# Designing a nanobody against a YXWGXW repeat protein

The target is a YXWGXW repeat-containing protein from Calditrichota.

Target sequence: MKKLSFYIVALIFLSGAFMPARAQIVVKTKPLRPRVVVIKPAQPGSNYVWIAGHWVVKNHRYVWKKGRWVKARPHQKWLNGHWKKNRRGWVWVPGRWMKI

Starting nanobody, numbered sequentially along the chain: QVQLVESGGGLVQAGDSLRLSCAASGRTSSIKVMAWFRQAPGKEREFVAAIDSSDGTLYYADSVRGRFTISKDNAKNTVNLRMNSLKSEDTAIYYCAATLRDDEPYLDRPSLYDYWGQGTQVTVSS

Predicted structure:
Amino acid sequence: MKKLSFYIVALIFLSGAFMPARAQIVVKTKPLRPRVVVIKPAQPGSNYVWIAGHWVVKNHRYVWKKGRWVKARPHQKWLNGHWKKNRRGWVWVPGRWMKI
Amino acid sequence: QVQLVESGGGLVQAGDSLRLSCAASGRTSSIKVMAWFRQAPGKEREFVAAIDSSDGTLYYADSVRGRFTISKDNAKNTVNLRMNSLKSEDTAIYYCAATLRDDEPYLDRPSLYDYWGQGTQVTVSS
């Protein structure tokens, strides 16, 4: 396991424990988002996609992150995050880019 | 350090329009969000509208959606609130607010805003 692919797999697992170490937290009640009506600014260009407002985990709690335009990734579309119910409550599933 | 000065308040009749302005000075390039709040007598300060300085996203309280328009003049560091179809319920002191924080979870909460103007009175007679 000394090839570059082993390094990438090990870094992905270590980065999985290290970099995407988002504290996955389960809450009994979904947190309240800001009570605002959002008017998106004009799309900056046809190669931009709107990332809707969403939750991130910071210091072991869900914190709201407001929406924004980002550049699209070639041959990918953005899927917004969503709440998922499991046996113990609710967990936020983060948004992701999906290959088309 | 940011200073905010509101102007444009006054006495109007129901159905009238009014335009408020908020001039920002000091470290204006560090401002992330500018907002309007209002406080009626005997009530808590409530969110009215906000604009994200970075991308121009607009935010409105549901009670003013479609009647009020927030806009920003970046050259003058001025945020405007055009208020149409005013109602007696819109009578309040209107405050301009700004925050320098870049992870703004709750734009509709006064506690997120570090800088406030002195306020301008809007009175809507029926």

All structures and outcomes here come from computer predictions, not measurements.

## Trial 1

Q: Judge the Pro105→Leu variant: does predicted binding drop?

A: No, it climbs, and the mutation is kept. Proline in the binder's CDR3 loop rests against target Val63 and Trp64. Leucine only grazes Trp64, but binder Tyr106 gains packing on target Trp55. Removing the rigid proline may let the loop settle more favorably.

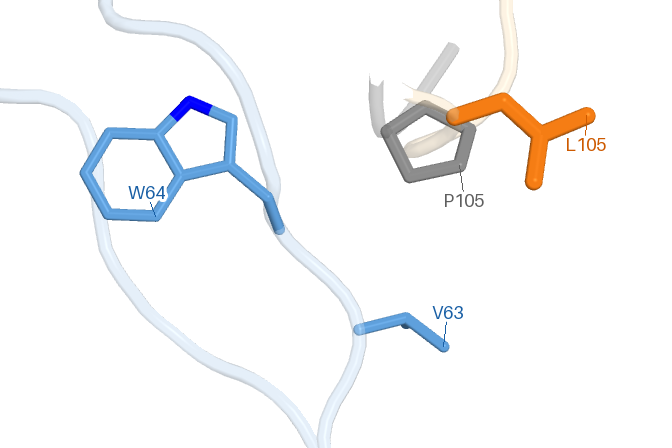
Pro105→Leu, with the old side chain gray, the new one orange and target Val63 and Trp64 blue. The close-ups each come from a single predicted structure, whose polar contacts are dashed; the text follows the consensus of the predictions, so the two can differ.

## Trial 2

Q: In your view, does Leu58→Pro + Asp108→Ser make the binder stick better?

A: No, predicted binding is far worse, and both are discarded. In CDR2, Leu58 shares a backbone hydrogen bond with target Ile39, while CDR3's Asp108 bonds to the backbone of target Arg35. The variant has no reliable pose. Proline lacks a backbone NH and could disrupt the pairing with Ile39, though either mutation may be responsible.

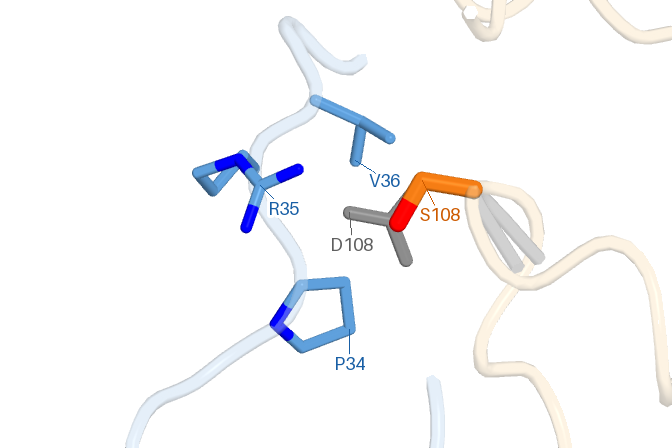
Asp108→Ser beside target Pro34, Arg35 and Val36, with the variant laid onto the earlier pose.

## Trial 3

Q: Could you check whether Asp103→Leu gives the target a stronger partner than the best design so far?

A: No, the predicted partner is weaker, so Asp103 stays. This CDR3 aspartate only brushes target Lys58, and the variant cannot be placed with confidence. Losing a negative charge near that lysine may matter.

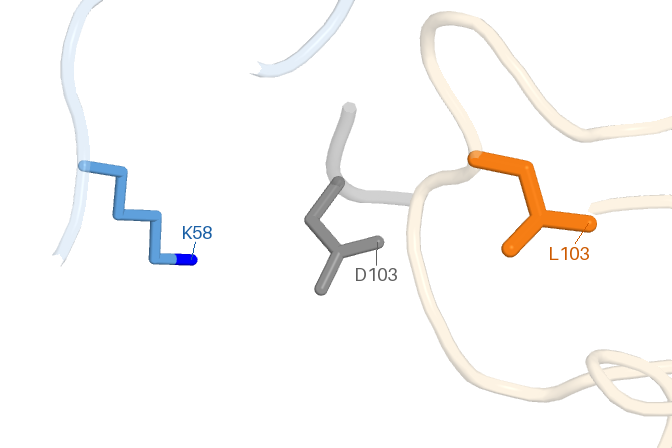
Asp103→Leu near target Lys58, with the variant overlaid on the earlier pose.

## Trial 4

Q: If Asp52→Glu goes into the binder, is the complex more or less stable?

A: Much less stable in the prediction, and the mutation is dropped. Asp52 in CDR2 forms a salt bridge with target Lys66, whereas the glutamate variant finds no dependable pose. The charge is unchanged, which suggests that the extra length fits poorly.

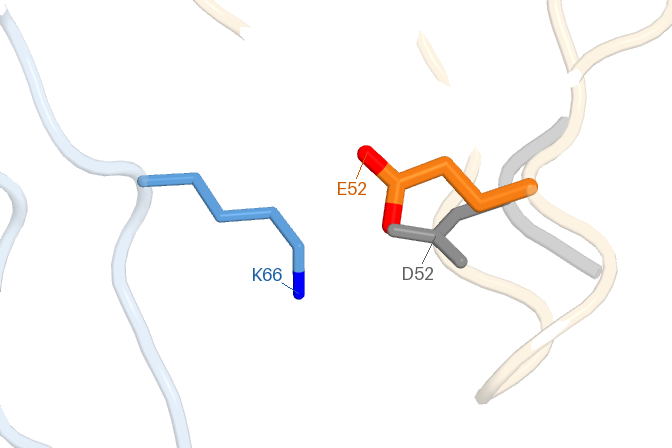
Asp52→Glu beside target Lys66.

## Trial 5

Q: What happens to binding if we go with Ser53→Trp + Leu107→Val?

A: It is predicted to improve, and both carry forward. CDR2 position 53 makes no lasting target contact before or after. In CDR3, Val107 lightly touches target Val36, where leucine has no steady contact. So small a difference does not explain the gain, and neither mutation can take the credit alone.

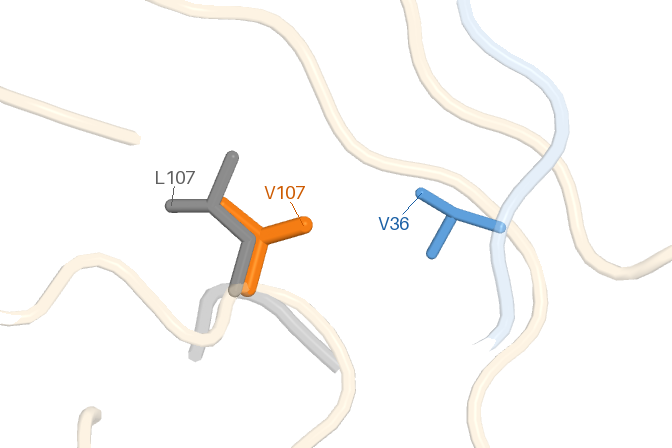
Leu107→Val beside target Val36.

## Trial 6

Q: Judge the Asp52→Lys variant: does binding drop?

A: Yes, predicted binding drops sharply, and the mutation is rejected. The binder's salt bridge to target Lys66 loses its acidic partner, and no trustworthy pose emerges. A long, positive side chain probably brings both crowding and repulsion.

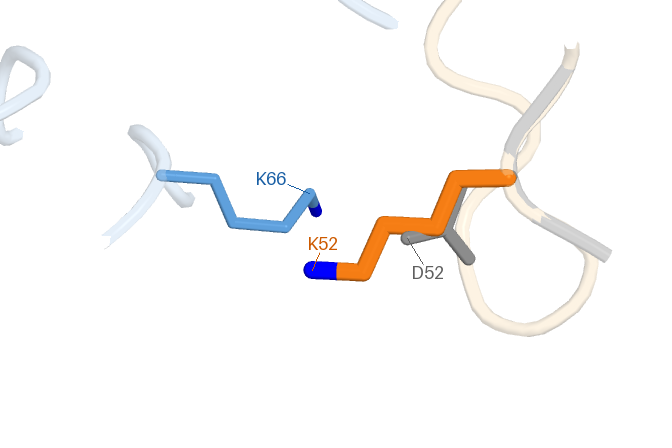
Asp52→Lys near target Lys66, with the variant laid onto the earlier pose.

## Trial 7

Q: I would appreciate your view: does Leu58→His help the binder stick?

A: No, it makes modelled binding worse, so leucine stays. Both residues pack against target Ile39 and share a backbone hydrogen bond with it, so the contacts alone do not separate them. The more polar histidine is plausibly a poorer match for that hydrophobic side chain.

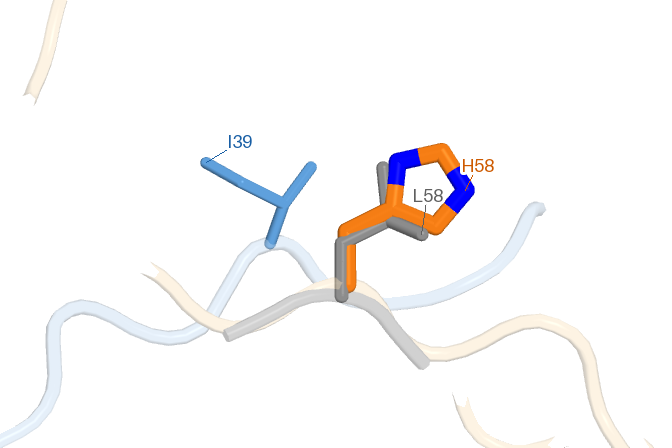
Leu58→His beside target Ile39.

## Trial 8

Q: If you have time, could you check whether Thr57→Glu gives the target a stronger partner?

A: No, a far weaker one is predicted, and it is set aside. Thr57 in CDR2 lies against target Pro41 and hydrogen-bonds to target Lys66. With glutamate, the binder's placement becomes uncertain. Although an acid could attract the lysine, holding a charge against the nonpolar proline ring may cost more.

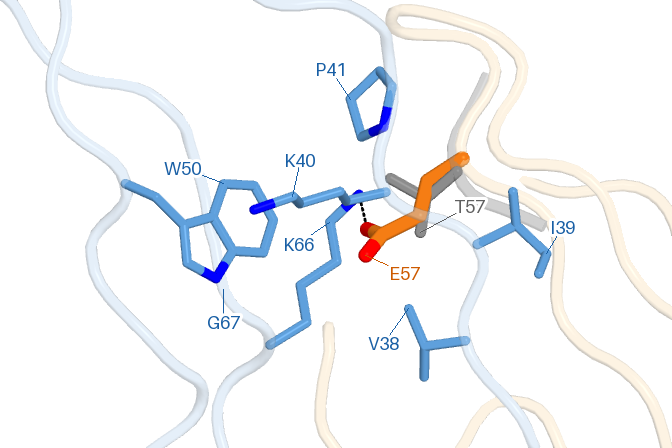
Thr57→Glu among target residues including Pro41, Trp50 and Lys66.

## Trial 9

Q: With Asp103→Ser + Arg109→Lys in the binder, is the complex more or less stable?

A: Less stable, as computed, and neither CDR3 mutation is kept. In the best design so far, Asp103 forms a salt bridge with target Lys58, and Arg109 skims target Leu32. Neither replacement holds a steady contact. Losing the acid is a likely cause, consistent with trial 3, but position 109 may contribute.

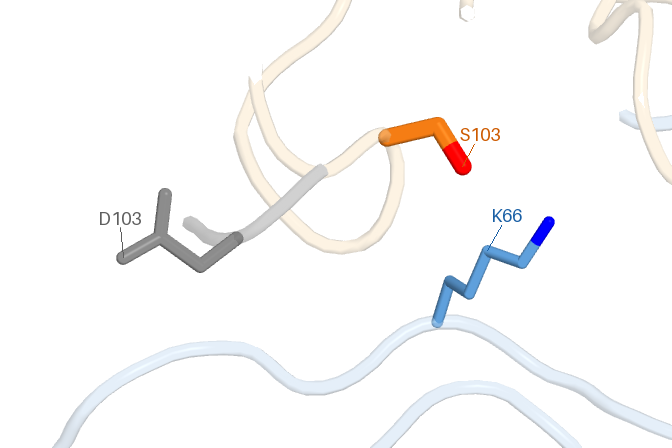
Asp103→Ser with target Lys66, the old binder laid onto the new pose.

## Trial 10

Q: What happens to binding with Asp55→Ile + Glu104→Trp + Leu105→Thr?

A: Predicted binding gets much weaker, and all are discarded. Binder Asp55 and Glu104 lose their salt bridges to target Lys66 and Arg61, respectively. Ile55 hardly reaches target Pro41, Trp104 leans on Lys66, and Thr105 packs against target Trp64 and bonds to its backbone. Binder Asp108 also loses its packing on target Pro34. The lost charge pairs may outweigh the new contacts.

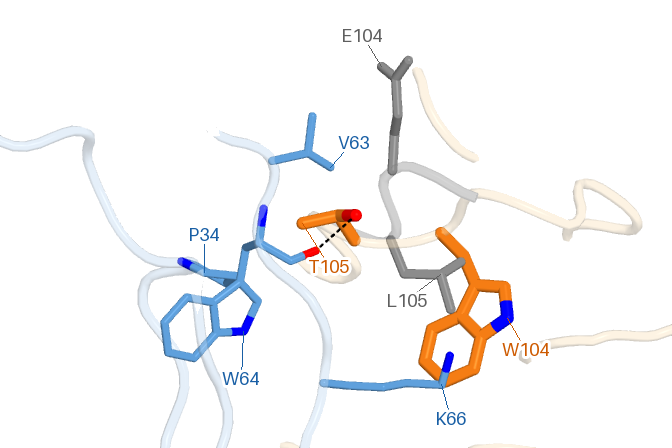
Glu104→Trp + Leu105→Thr near target Pro34, Val63, Trp64 and Lys66, with the old binder laid onto the new pose.

## Trial 11

Q: Judge the Asp52→Ser variant: does binding drop?

A: No, predicted binding climbs, and serine is adopted. It gives up the salt bridge and only grazes target Lys66, but Asp102 in the binder's CDR3 now packs against that lysine and pairs with its charge. Binder Tyr59 loses its packing on target Val36. Alongside the glutamate and lysine results, this suggests that small size matters more than negative charge at position 52.

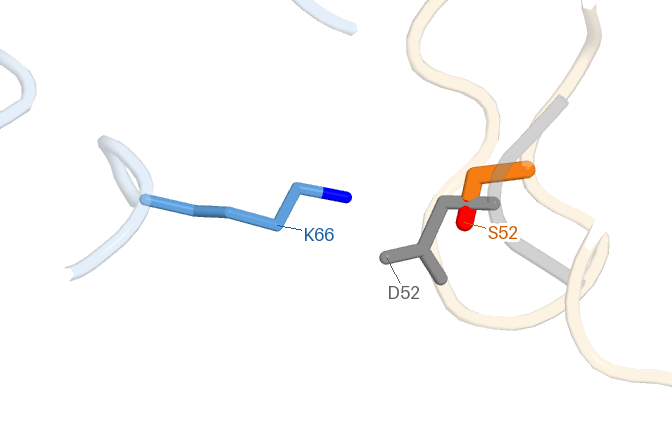
Asp52→Ser beside target Lys66.

## Trial 12

Q: What is your view: does Val107→Gly make the binder stick better?

A: No, computed binding is far worse, and valine stays. Valine lightly touches target Pro34 and Val36, while glycine brushes only Val36. Elsewhere, binder Tyr59 and Glu104 lose hydrogen bonds to target Lys66 and Trp64, respectively, though new contacts appear, including a salt bridge from Glu104 to target Lys58. Glycine's flexibility may let CDR3 slip out of a favorable shape.

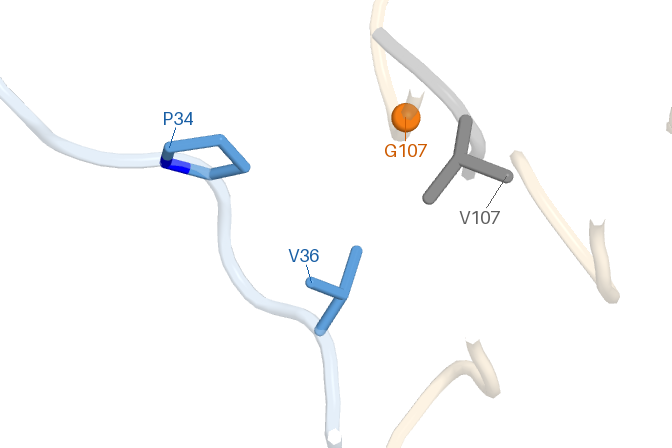
Val107→Gly near target Pro34 and Val36.

## Trial 13

Q: Could you check whether Leu58→Glu + Glu104→Asp + Asp108→Glu makes a stronger partner than the best design so far?

A: No, a much weaker one is expected, and none is kept. Glu58 retains the backbone bond to target Ile39 but loses the packing. The shorter Asp104 loses target Trp64 and scarcely reaches target Lys66, which also loses its links to binder Tyr59 and Asp102. Glu108 keeps its packing and adds a bond to the backbone of target Arg35. The losses appear to dominate, though no single mutation is isolated.

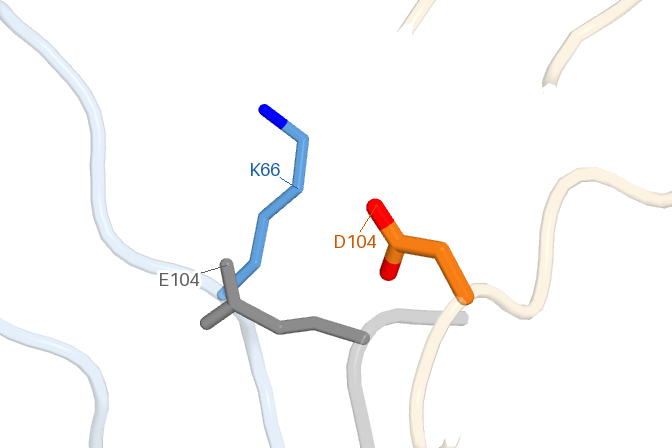
Glu104→Asp near target Lys66, with the old binder overlaid on the new pose.

## Trial 14

Q: If Glu104→Leu goes into the binder, is the complex more or less stable?

A: Far less stable by prediction, so glutamate remains. Glu104 hydrogen-bonds to target Trp64 and lies against both it and target Lys66. The leucine variant has no convincing pose. Leucine's side chain can neither form a hydrogen bond nor complement the lysine's charge, which may explain the loss.

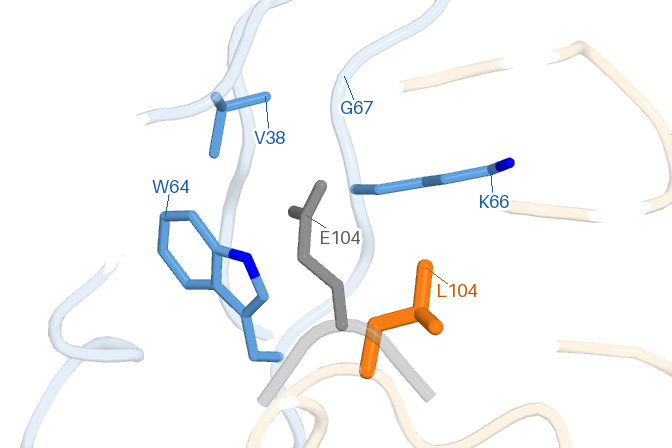
Glu104→Leu among target Val38, Trp64, Lys66 and Gly67.

## Trial 15

Q: What happens to binding if we go with Ser52→Tyr + Asp55→Tyr?

A: Modelled binding weakens greatly, and both are dropped. Ser52 sits just within reach of target Lys66, and Asp55 forms a salt bridge with it. The variant cannot be positioned reliably. Bulky rings may crowd this part of CDR2, and removing the acid may add to the cost.

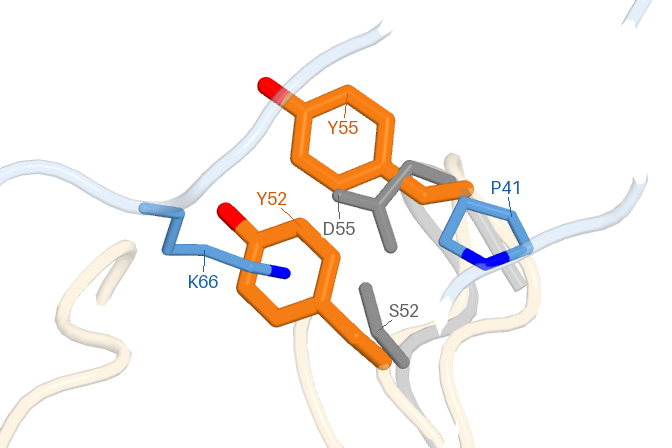
Ser52→Tyr + Asp55→Tyr near target Pro41 and Lys66, with the variant laid onto the earlier pose.

## Trial 16

Q: Judge the Leu105→Arg + Val107→Ile variant: does binding drop?

A: Yes, it is predicted to drop, and neither is retained. By now, Leu105 nestles against target Arg33, Trp55 and Trp64, of which arginine keeps only Trp64. Ile107 meets target Val36 more fully than valine does, while binder Asp102 loses its packing on target Lys66. A positive charge near Arg33 may be unfavorable, but the two mutations' effects cannot be separated.

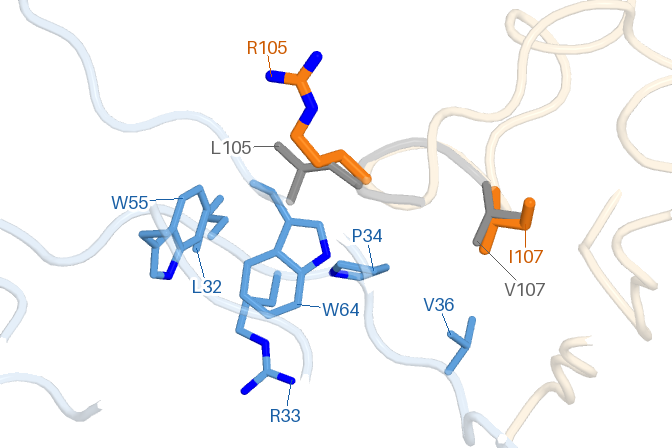
Leu105→Arg + Val107→Ile among target residues including Arg33, Val36, Trp55 and Trp64.

## Trial 17

Q: In your view, does Gly56→Asn + Thr57→Ile + Asp108→Asn make the binder stick better?

A: Yes, predicted binding improves, and all are kept. Where Thr57 makes only glancing contacts, Ile57 packs against target Pro41, Trp50 and Lys66. Asn56 brushes target Ile39 as well as Pro41, and Asn108 keeps the packing on target Val36 but not on Pro34. Binder Val107 settles onto Val36, and binder Ser52 takes over from Tyr59 in hydrogen-bonding to Lys66. Better hydrophobic packing at 57 is a plausible reason, but the gain belongs to the set.

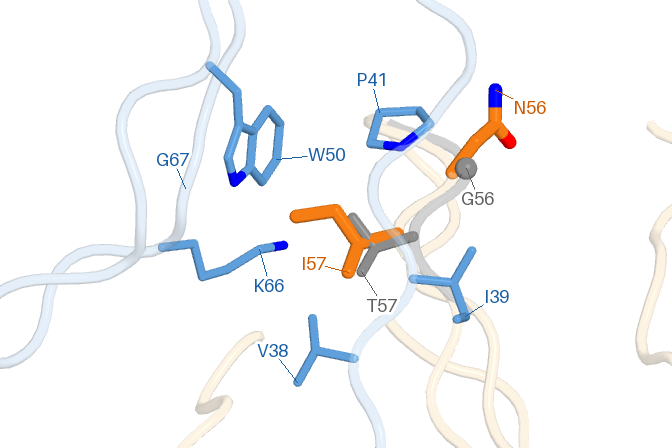
Gly56→Asn + Thr57→Ile among target residues including Ile39, Pro41, Trp50 and Lys66.

## What the target wants from a binder

The best design overall comes from trial 17. It has a confidently modelled interface and is predicted to bind far better than the start. It carries Asp52→Ser + Ser53→Trp + Gly56→Asn + Thr57→Ile + Pro105→Leu + Leu107→Val + Asp108→Asn.

Final sequence: QVQLVESGGGLVQAGDSLRLSCAASGRTSSIKVMAWFRQAPGKEREFVAAISWSDNILYYADSVRGRFTISKDNAKNTVNLRMNSLKSEDTAIYYCAATLRDDELYVNRPSLYDYWGQGTQVTVSS

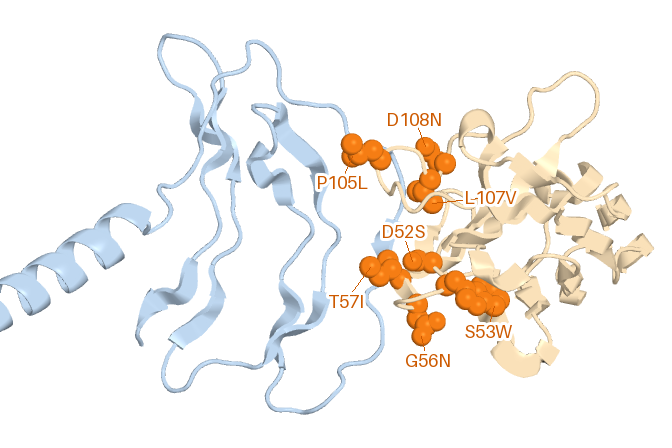
The whole final complex, with the target pale blue, the binder pale orange and side chains that differ from the start as orange spheres.

The predictions favor a binder that pairs with the target's Val37–Ile39 strand through the backbones of Leu58 and Tyr60. Nonpolar packing surrounds that pairing: binder Phe47 on target Val36, Tyr59 on Val38, Leu58 on Ile39, and Ile57 on Pro41 and Trp50.

Around target Lys66, they favor a small serine at binder position 52, with Asp55 and Asp102 supplying salt bridges. In CDR3, they favor keeping Asp103, along with Glu104 for its hydrogen bond to target Trp64. Binder Leu105 suits target Trp55 and Trp64, and binder Val107 suits target Val36.

The predictions argue against long side chains at binder position 52, glutamate at 57, histidine at 58, leucine at 103 or 104, and glycine at 107. Replacing Asp55, putting proline or glutamate at 58, or putting arginine at 105 also looks unfavorable, though that evidence comes only from combined mutations.